Side-chain substitutions in a minibinder against a phage protein

A binder for this site on a phage protein from Enterobacterales had to meet two chemical demands at once. The largely helical surface offered small and nonpolar residues, which leave little room for a misfitting side chain, alongside charged residues, which are costly to bury without a partner. All structures and binding effects described here were computed; none came from measurements.

Target sequence: MGEIKTKRESRRLSSTLIDTGLELVAKRSEIEGVSKDTAKRHAAAIRGVVHALGGTRSRVIKPGSWVALYARSDSTSTVISNMKFAAVIFEWAGCQQYEDSKFYSDIAIAIRTALAVRG

Starting binder sequence: SRLKRQAKAFIKTSDKKGTNDIAVSFLEVLAEDHPKNKTLRKVKRIVDKIEKGDFSDEEKRELLQEIKELLEEL

Computed backbone of the complex, before any changes:
Amino acid sequence: MGEIKTKRESRRLSSTLIDTGLELVAKRSEIEGVSKDTAKRHAAAIRGVVHALGGTRSRVIKPGSWVALYARSDSTSTVISNMKFAAVIFEWAGCQQYEDSKFYSDIAIAIRTALAVRG
Amino acid sequence: SRLKRQAKAFIKTSDKKGTNDIAVSFLEVLAEDHPKNKTLRKVKRIVDKIEKGDFSDEEKRELLQEIKELLEEL
């Protein structure tokens, strides 16, 4: 009988940030008892901002990248809302005992720094 | 245009105290997203100078001011 690999372990080297963020939303929902509707909103936020940011992993930890994102958006309120929800997910993930917890914390800090620059 | 909106946002960001590093990473994104833009190539050269040099915060703000003037050409 083969070992069952976790979804997380088998995709660690090859996963995109969207896939990672969606897995974090699901884990937070399970652990914290978040409603299905709230988890759907968080998932939509992750998809929206990561897709719009333009997907290099190095961009996500730089506050200026997030400022550039909301500055170019035709719907600034939507992008800001999505950034706030994404920060919640990555901030939570940064507090977990995950291998990449520092990376997740750095993402949350970058987002919140960009939001603070806006005012 | 989106680029003009981003240029205005850069100006606002760079006018705030203690934002030099944020402003620099902002400009990196603009240059990366528009690799053939003549003005942004000039901006990129100044950004590279800022990142490689050992400039004070005041010296960095002077270089960022040169960038503001370039971005107004957009």

The 74-residue binder met the target mainly through its first two helices. Each variant was built on the best design so far and compared with it.

(1) Once glutamate 28 to arginine and glutamate 32 to lysine were introduced, the predicted interaction weakened greatly. These helix 2 glutamates had formed salt bridges with target Lys62 and Arg59, respectively, and the variant had no reliable pose. Reversing both charges probably replaced attraction with repulsion. The starting design was retained.

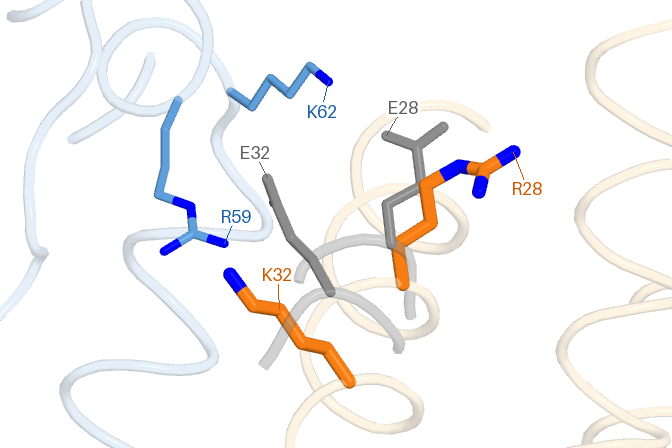
Glutamate 28 to arginine and glutamate 32 to lysine near target Arg59 and Lys62, with old side chains gray, new ones orange and target residues blue. In every panel, a dashed line is a polar contact in that particular model; the discussion ignores those that don't recur across predictions.

(2) The binder bearing alanine 9 to isoleucine and isoleucine 22 to tyrosine was predicted to engage the target less tightly. In helix 1, Ile9 packed against target Ala71, which alanine had only grazed. In helix 2, Tyr22 kept target Pro63 but traded Thr113 for Val117, and binder Lys16 lost its hydrogen bond to the target Val117 backbone. The ring may have displaced its neighbor. Neither mutation was kept.

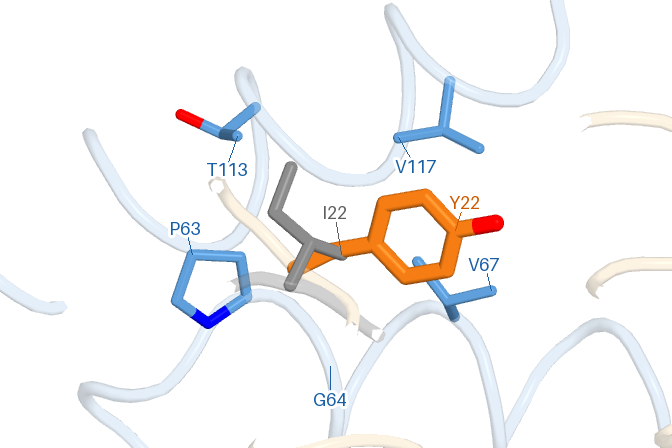
Isoleucine 22 to tyrosine, with target Pro63, Thr113 and Val117.

(3) Incorporating arginine 5 to histidine and glutamate 32 to aspartate sharply reduced predicted affinity. Arg5, in helix 1, had bonded to the backbone of target Arg72 and paired with Asp74, while Glu32 had paired with target Arg59. No dependable pose remained. Both discarded replacements were shorter and perhaps could not span these gaps.

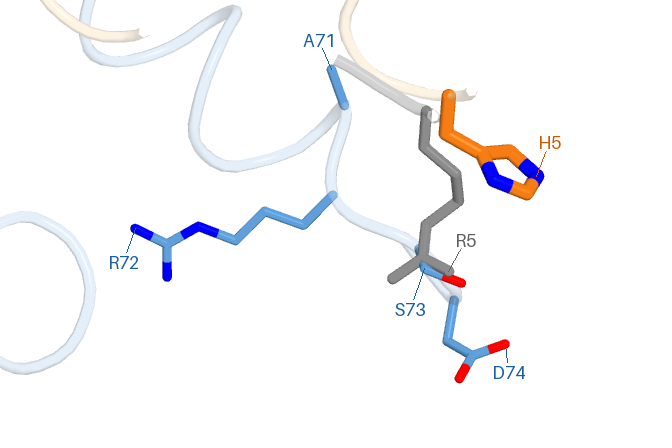
Arginine 5 to histidine, with target Arg72 and Asp74.

(4) The variant with glutamate 28 to lysine and aspartate 33 to glutamate was predicted to bind far less strongly, and was set aside. Its placement was uncertain. Lys28 probably repelled target Lys62, while the longer Glu33 may have disturbed the bridges that aspartate had made from helix 2 to target Arg59 and Arg72.

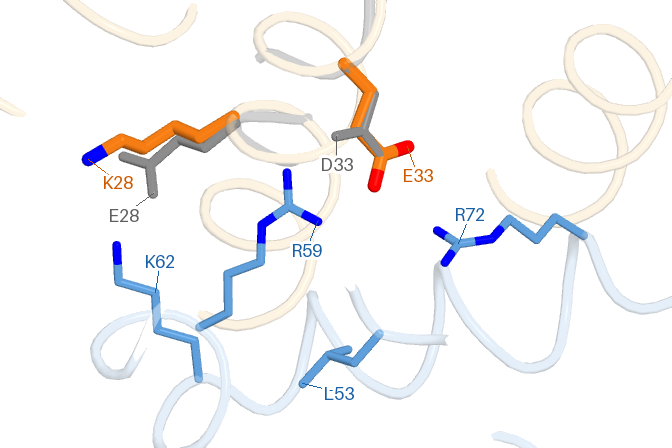
Glutamate 28 to lysine and aspartate 33 to glutamate, laid onto the earlier pose near target Arg59, Lys62 and Arg72.

(5) Three mutations were made: arginine 2 to asparagine, threonine 13 to isoleucine and phenylalanine 26 to tyrosine. The predicted outcome was an improvement. Asn2, in the opening loop, gave up contacts with target Arg72 and Asp74. Ile13, in helix 1, added target Val67 to the existing Val117 contact, and Tyr26, in helix 2, kept target Val67 and Ala68 while exchanging Gly64 for Ala71. Binder Ile22 also reached Val67, although a few contacts lapsed elsewhere. Better coverage of the target's valines plausibly outweighed the losses. All three mutations were carried forward.

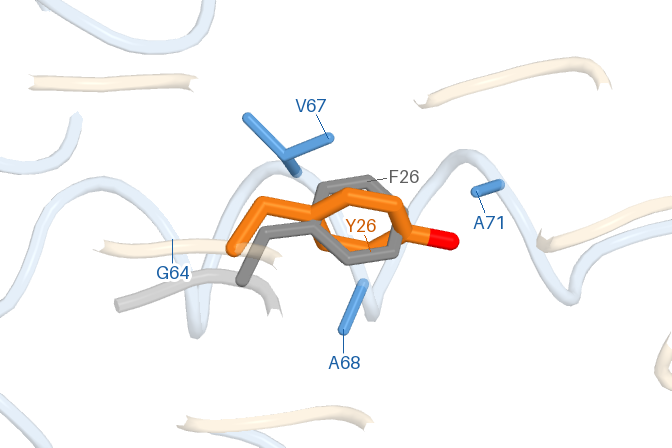
Phenylalanine 26 to tyrosine, with target Gly64, Val67, Ala68 and Ala71.

(6) When isoleucine 13 to threonine, glutamate 28 to glutamine and lysine 36 to glycine were applied, predicted binding fell steeply. No pose could be trusted, and the variant was dropped. Threonine offered less nonpolar surface to the target's valines, and neutral glutamine could not form a salt bridge with target Lys62. Lys36, in a loop, had made no lasting contact.

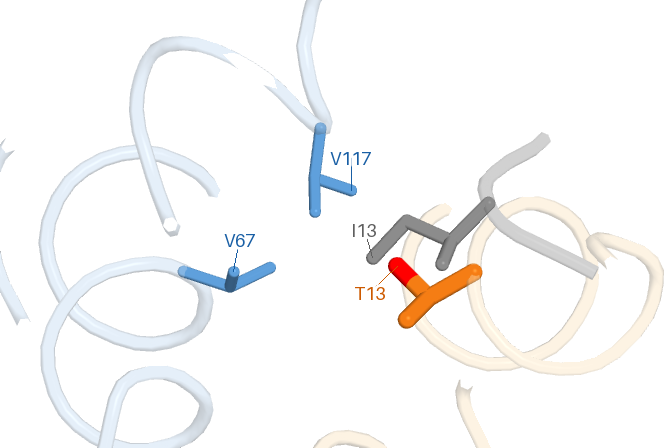
Isoleucine 13 to threonine, with target Val67 and Val117.

(7) Once glutamine 6 to glutamate and isoleucine 13 to methionine were introduced, the predicted interaction strengthened greatly. Glu6, in helix 1, still lay against target Arg72 and now formed a salt bridge with it. Flexible Met13 kept both target Val67 and Val117, while binder Thr19 slipped away from Val117. The new charge pair was a likely contributor, although neither mutation was tested alone. This became the best design so far.

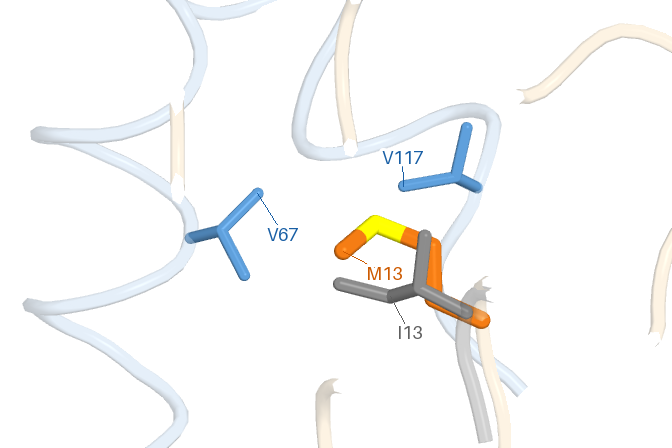
Isoleucine 13 to methionine, with target Val67 and Val117.

(8) The binder bearing glutamate 6 to glutamine, alanine 9 to serine and valine 29 to phenylalanine was predicted to engage far less tightly. It found no convincing pose and was discarded. Gln6 removed the charge facing target Arg72, and Ser9 added polarity near target Ala71. Val29, in helix 2, had rested on target Gly64 and Ser65, where a ring was probably too bulky.

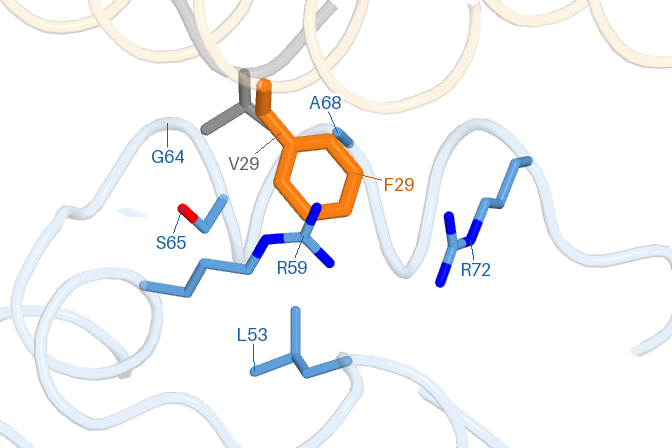
Valine 29 to phenylalanine, with target Gly64, Ser65 and Ala68.

(9) Incorporating lysine 12 to glutamine, threonine 19 to aspartate and lysine 49 to alanine greatly reduced predicted affinity. Position 12 made no steady contact either way, and loop position 19 lost its faint touch on target Val117. The binder adopted a different pose, with Ala49, in the previously uninvolved helix 3, against target Val67 and Val117. Removing the lysine may have exposed a competing nonpolar face. The mutations were not kept.

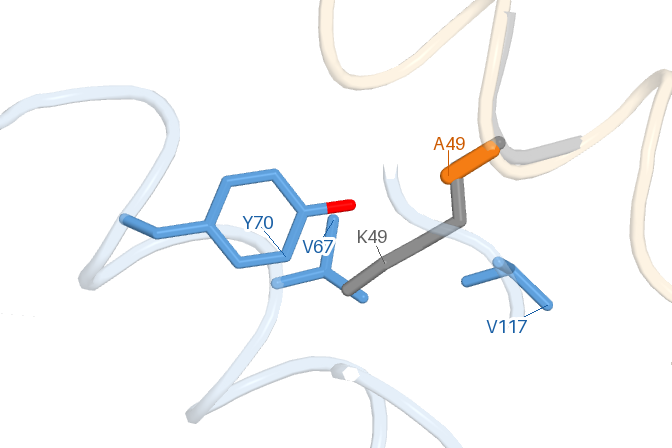
Lysine 49 to alanine, with the old binder laid onto the new pose near target Val67, Tyr70 and Val117.

(10) The variant with isoleucine 22 to serine, serine 25 to alanine and tyrosine 26 to phenylalanine was predicted to bind far less strongly, and was dropped. No pose was secure. Small, polar serine probably could not replace Ile22, which by now lay against target Pro63, Val67, Thr113, Ala114 and Val117. Ala25, in helix 2, lacked the hydroxyl suited to bonding with the target Gly64 backbone. Phe26 had been compatible with the starting pose.

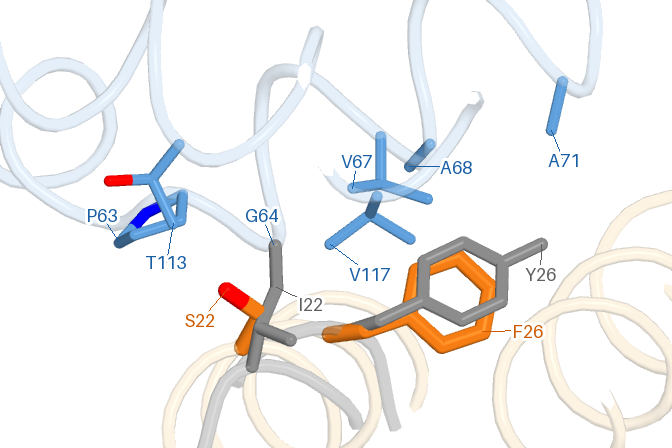
Isoleucine 22 to serine and tyrosine 26 to phenylalanine, with target Pro63, Val67, Ala68 and Val117.

(11) Two mutations were made: serine 25 to threonine and valine 29 to glutamine. The predicted outcome was a large decline, with no reliable pose. Both original residues had sat against target Gly64, whose lack of a side chain lets helices approach closely. The larger replacements may have prevented that approach, and neither was retained.

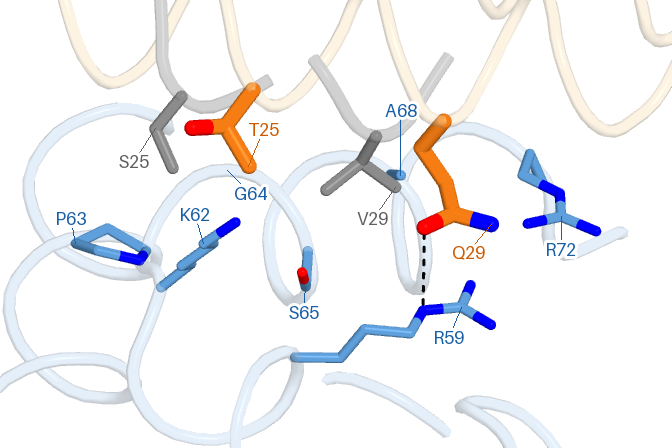
Serine 25 to threonine and valine 29 to glutamine, with target Gly64 and Ser65.

(12) When tyrosine 26 to isoleucine and glutamate 28 to aspartate were applied, predicted binding dropped sharply. The variant had no clear placement and was set aside. Branched isoleucine perhaps could not copy the ring's coverage of target Gly64, Val67 and Ala68, and aspartate may have fallen short of target Lys62.

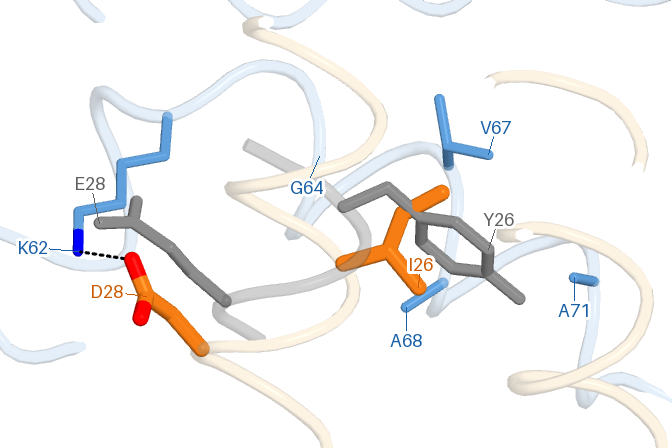
Tyrosine 26 to isoleucine and glutamate 28 to aspartate, with target Lys62, Gly64, Val67 and Ala68.

(13) Once arginine 5 to asparagine, serine 25 to valine and tyrosine 26 to lysine were introduced, the predicted interaction weakened severely. No credible pose emerged, and the variant was discarded. Asn5 lacked the charge to pair with target Asp74, Val25 had no hydroxyl for target Gly64, and Lys26 brought a charge to a nonpolar patch. Any of these could have been responsible.

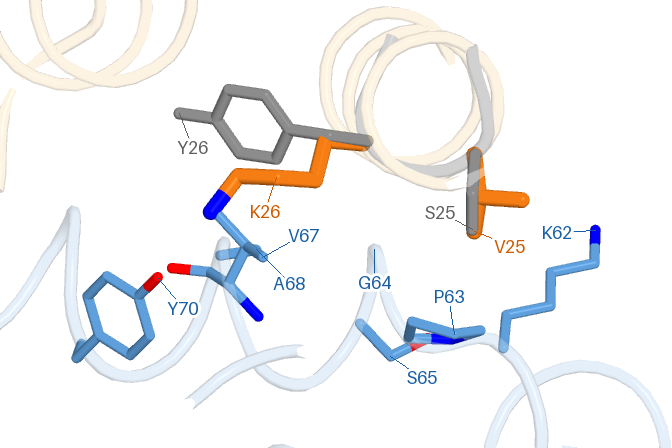
Serine 25 to valine and tyrosine 26 to lysine, laid onto the earlier pose near target Gly64, Val67 and Ala68.

(14) The binder bearing leucine 30 to phenylalanine and aspartate 33 to asparagine was predicted to engage much less tightly. Leu30, in helix 2, had brushed target Arg72, whereas Phe30 made no steady contact. Asn33 lost the salt bridges to target Arg59 and Arg72, and binder Glu6 also lost its bridge to Arg72. Since asparagine nearly matches aspartate in shape, the missing charge was a likely cause. Neither mutation was kept.

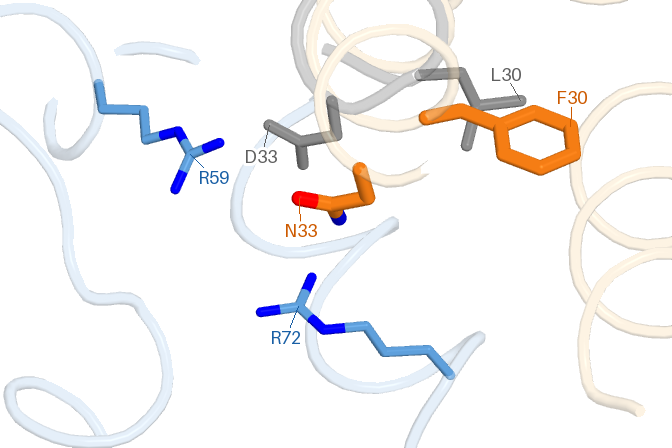
Leucine 30 to phenylalanine and aspartate 33 to asparagine, with target Arg59 and Arg72.

(15) Incorporating methionine 13 to phenylalanine and tyrosine 26 to phenylalanine reduced predicted affinity, so both were dropped. Phe13 kept target Val117 but lost Val67, suggesting that a rigid ring fitted the pair less well. Phe26 retained all of tyrosine's packing partners, so the contacts did not reveal whether the hydroxyl mattered.

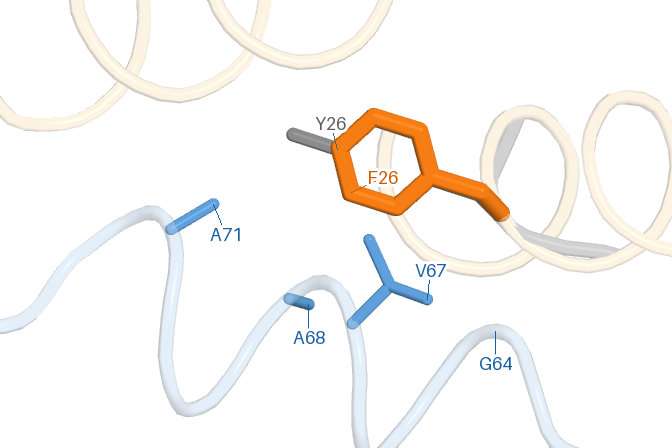
Tyrosine 26 to phenylalanine, with target Gly64, Val67 and Ala68.

(16) The variant with isoleucine 22 to tryptophan and glutamate 32 to alanine was predicted to bind far less strongly, and was not retained. Trp22 lost target Thr113 and Ala114, and Ala32 could not form the salt bridge to target Arg59. As with Tyr22, binder Lys16 lost its bond to target Val117, hinting that large rings here disturbed the adjoining loop.

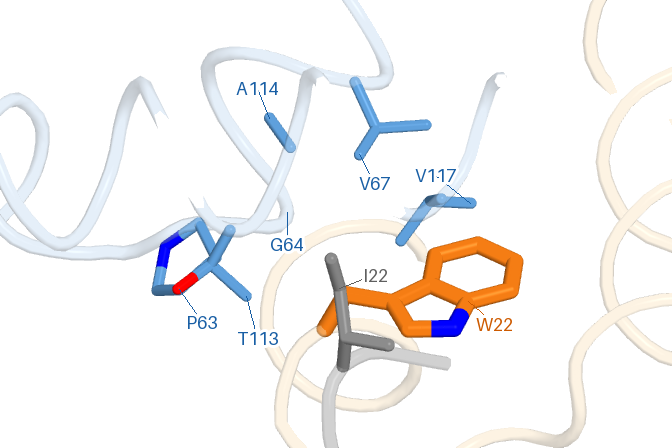
Isoleucine 22 to tryptophan, with target Pro63, Thr113, Ala114 and Val117.

(17) Three mutations were made: glutamate 6 to isoleucine, glutamate 28 to arginine and aspartate 33 to threonine. The predicted outcome was a steep decline, without a dependable pose. The discarded variant lacked three acids that had paired with target Arg59, Lys62 and Arg72, and Arg28 probably added repulsion.

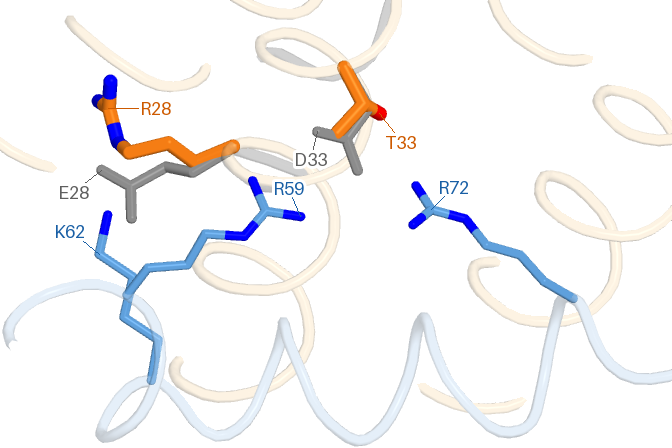
Glutamate 28 to arginine and aspartate 33 to threonine, laid onto the earlier pose near target Arg59, Lys62 and Arg72.

Variant 7 was the best overall, carrying Asn2, Glu6, Met13 and Tyr26. Its interface was modelled with confidence, and its predicted binding was far better than that of the starting design.

Final binder sequence: SNLKREAKAFIKMSDKKGTNDIAVSYLEVLAEDHPKNKTLRKVKRIVDKIEKGDFSDEEKRELLQEIKELLEEL

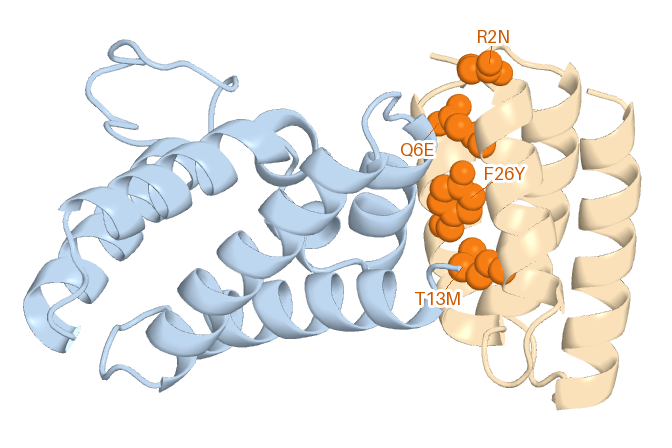
The final complex, with the target pale blue, the binder pale orange and side chains that differ from the start as orange spheres.

Because mutations always came in groups, the preferences at individual positions were inferred. The predictions favored acids facing the target's basic residues: binder Glu28 for Lys62, Glu32 for Arg59, Asp33 for Arg59 and Arg72, and Glu6 for Arg72. Binder Arg5 supplied the opposite charge for target Asp74, and Lys16 bonded to the target Val117 backbone. Over the nonpolar patch around target Val67 and Val117, they favored flexible Met13, aliphatic Ile22 and aromatic Tyr26, with compact Ser25 and Val29 against target Gly64. They argued against reversing, removing or resizing those acids, shortening Arg5, placing rings at positions 13 or 22, enlarging positions 25 or 29, and putting small polar or charged groups on the nonpolar patch.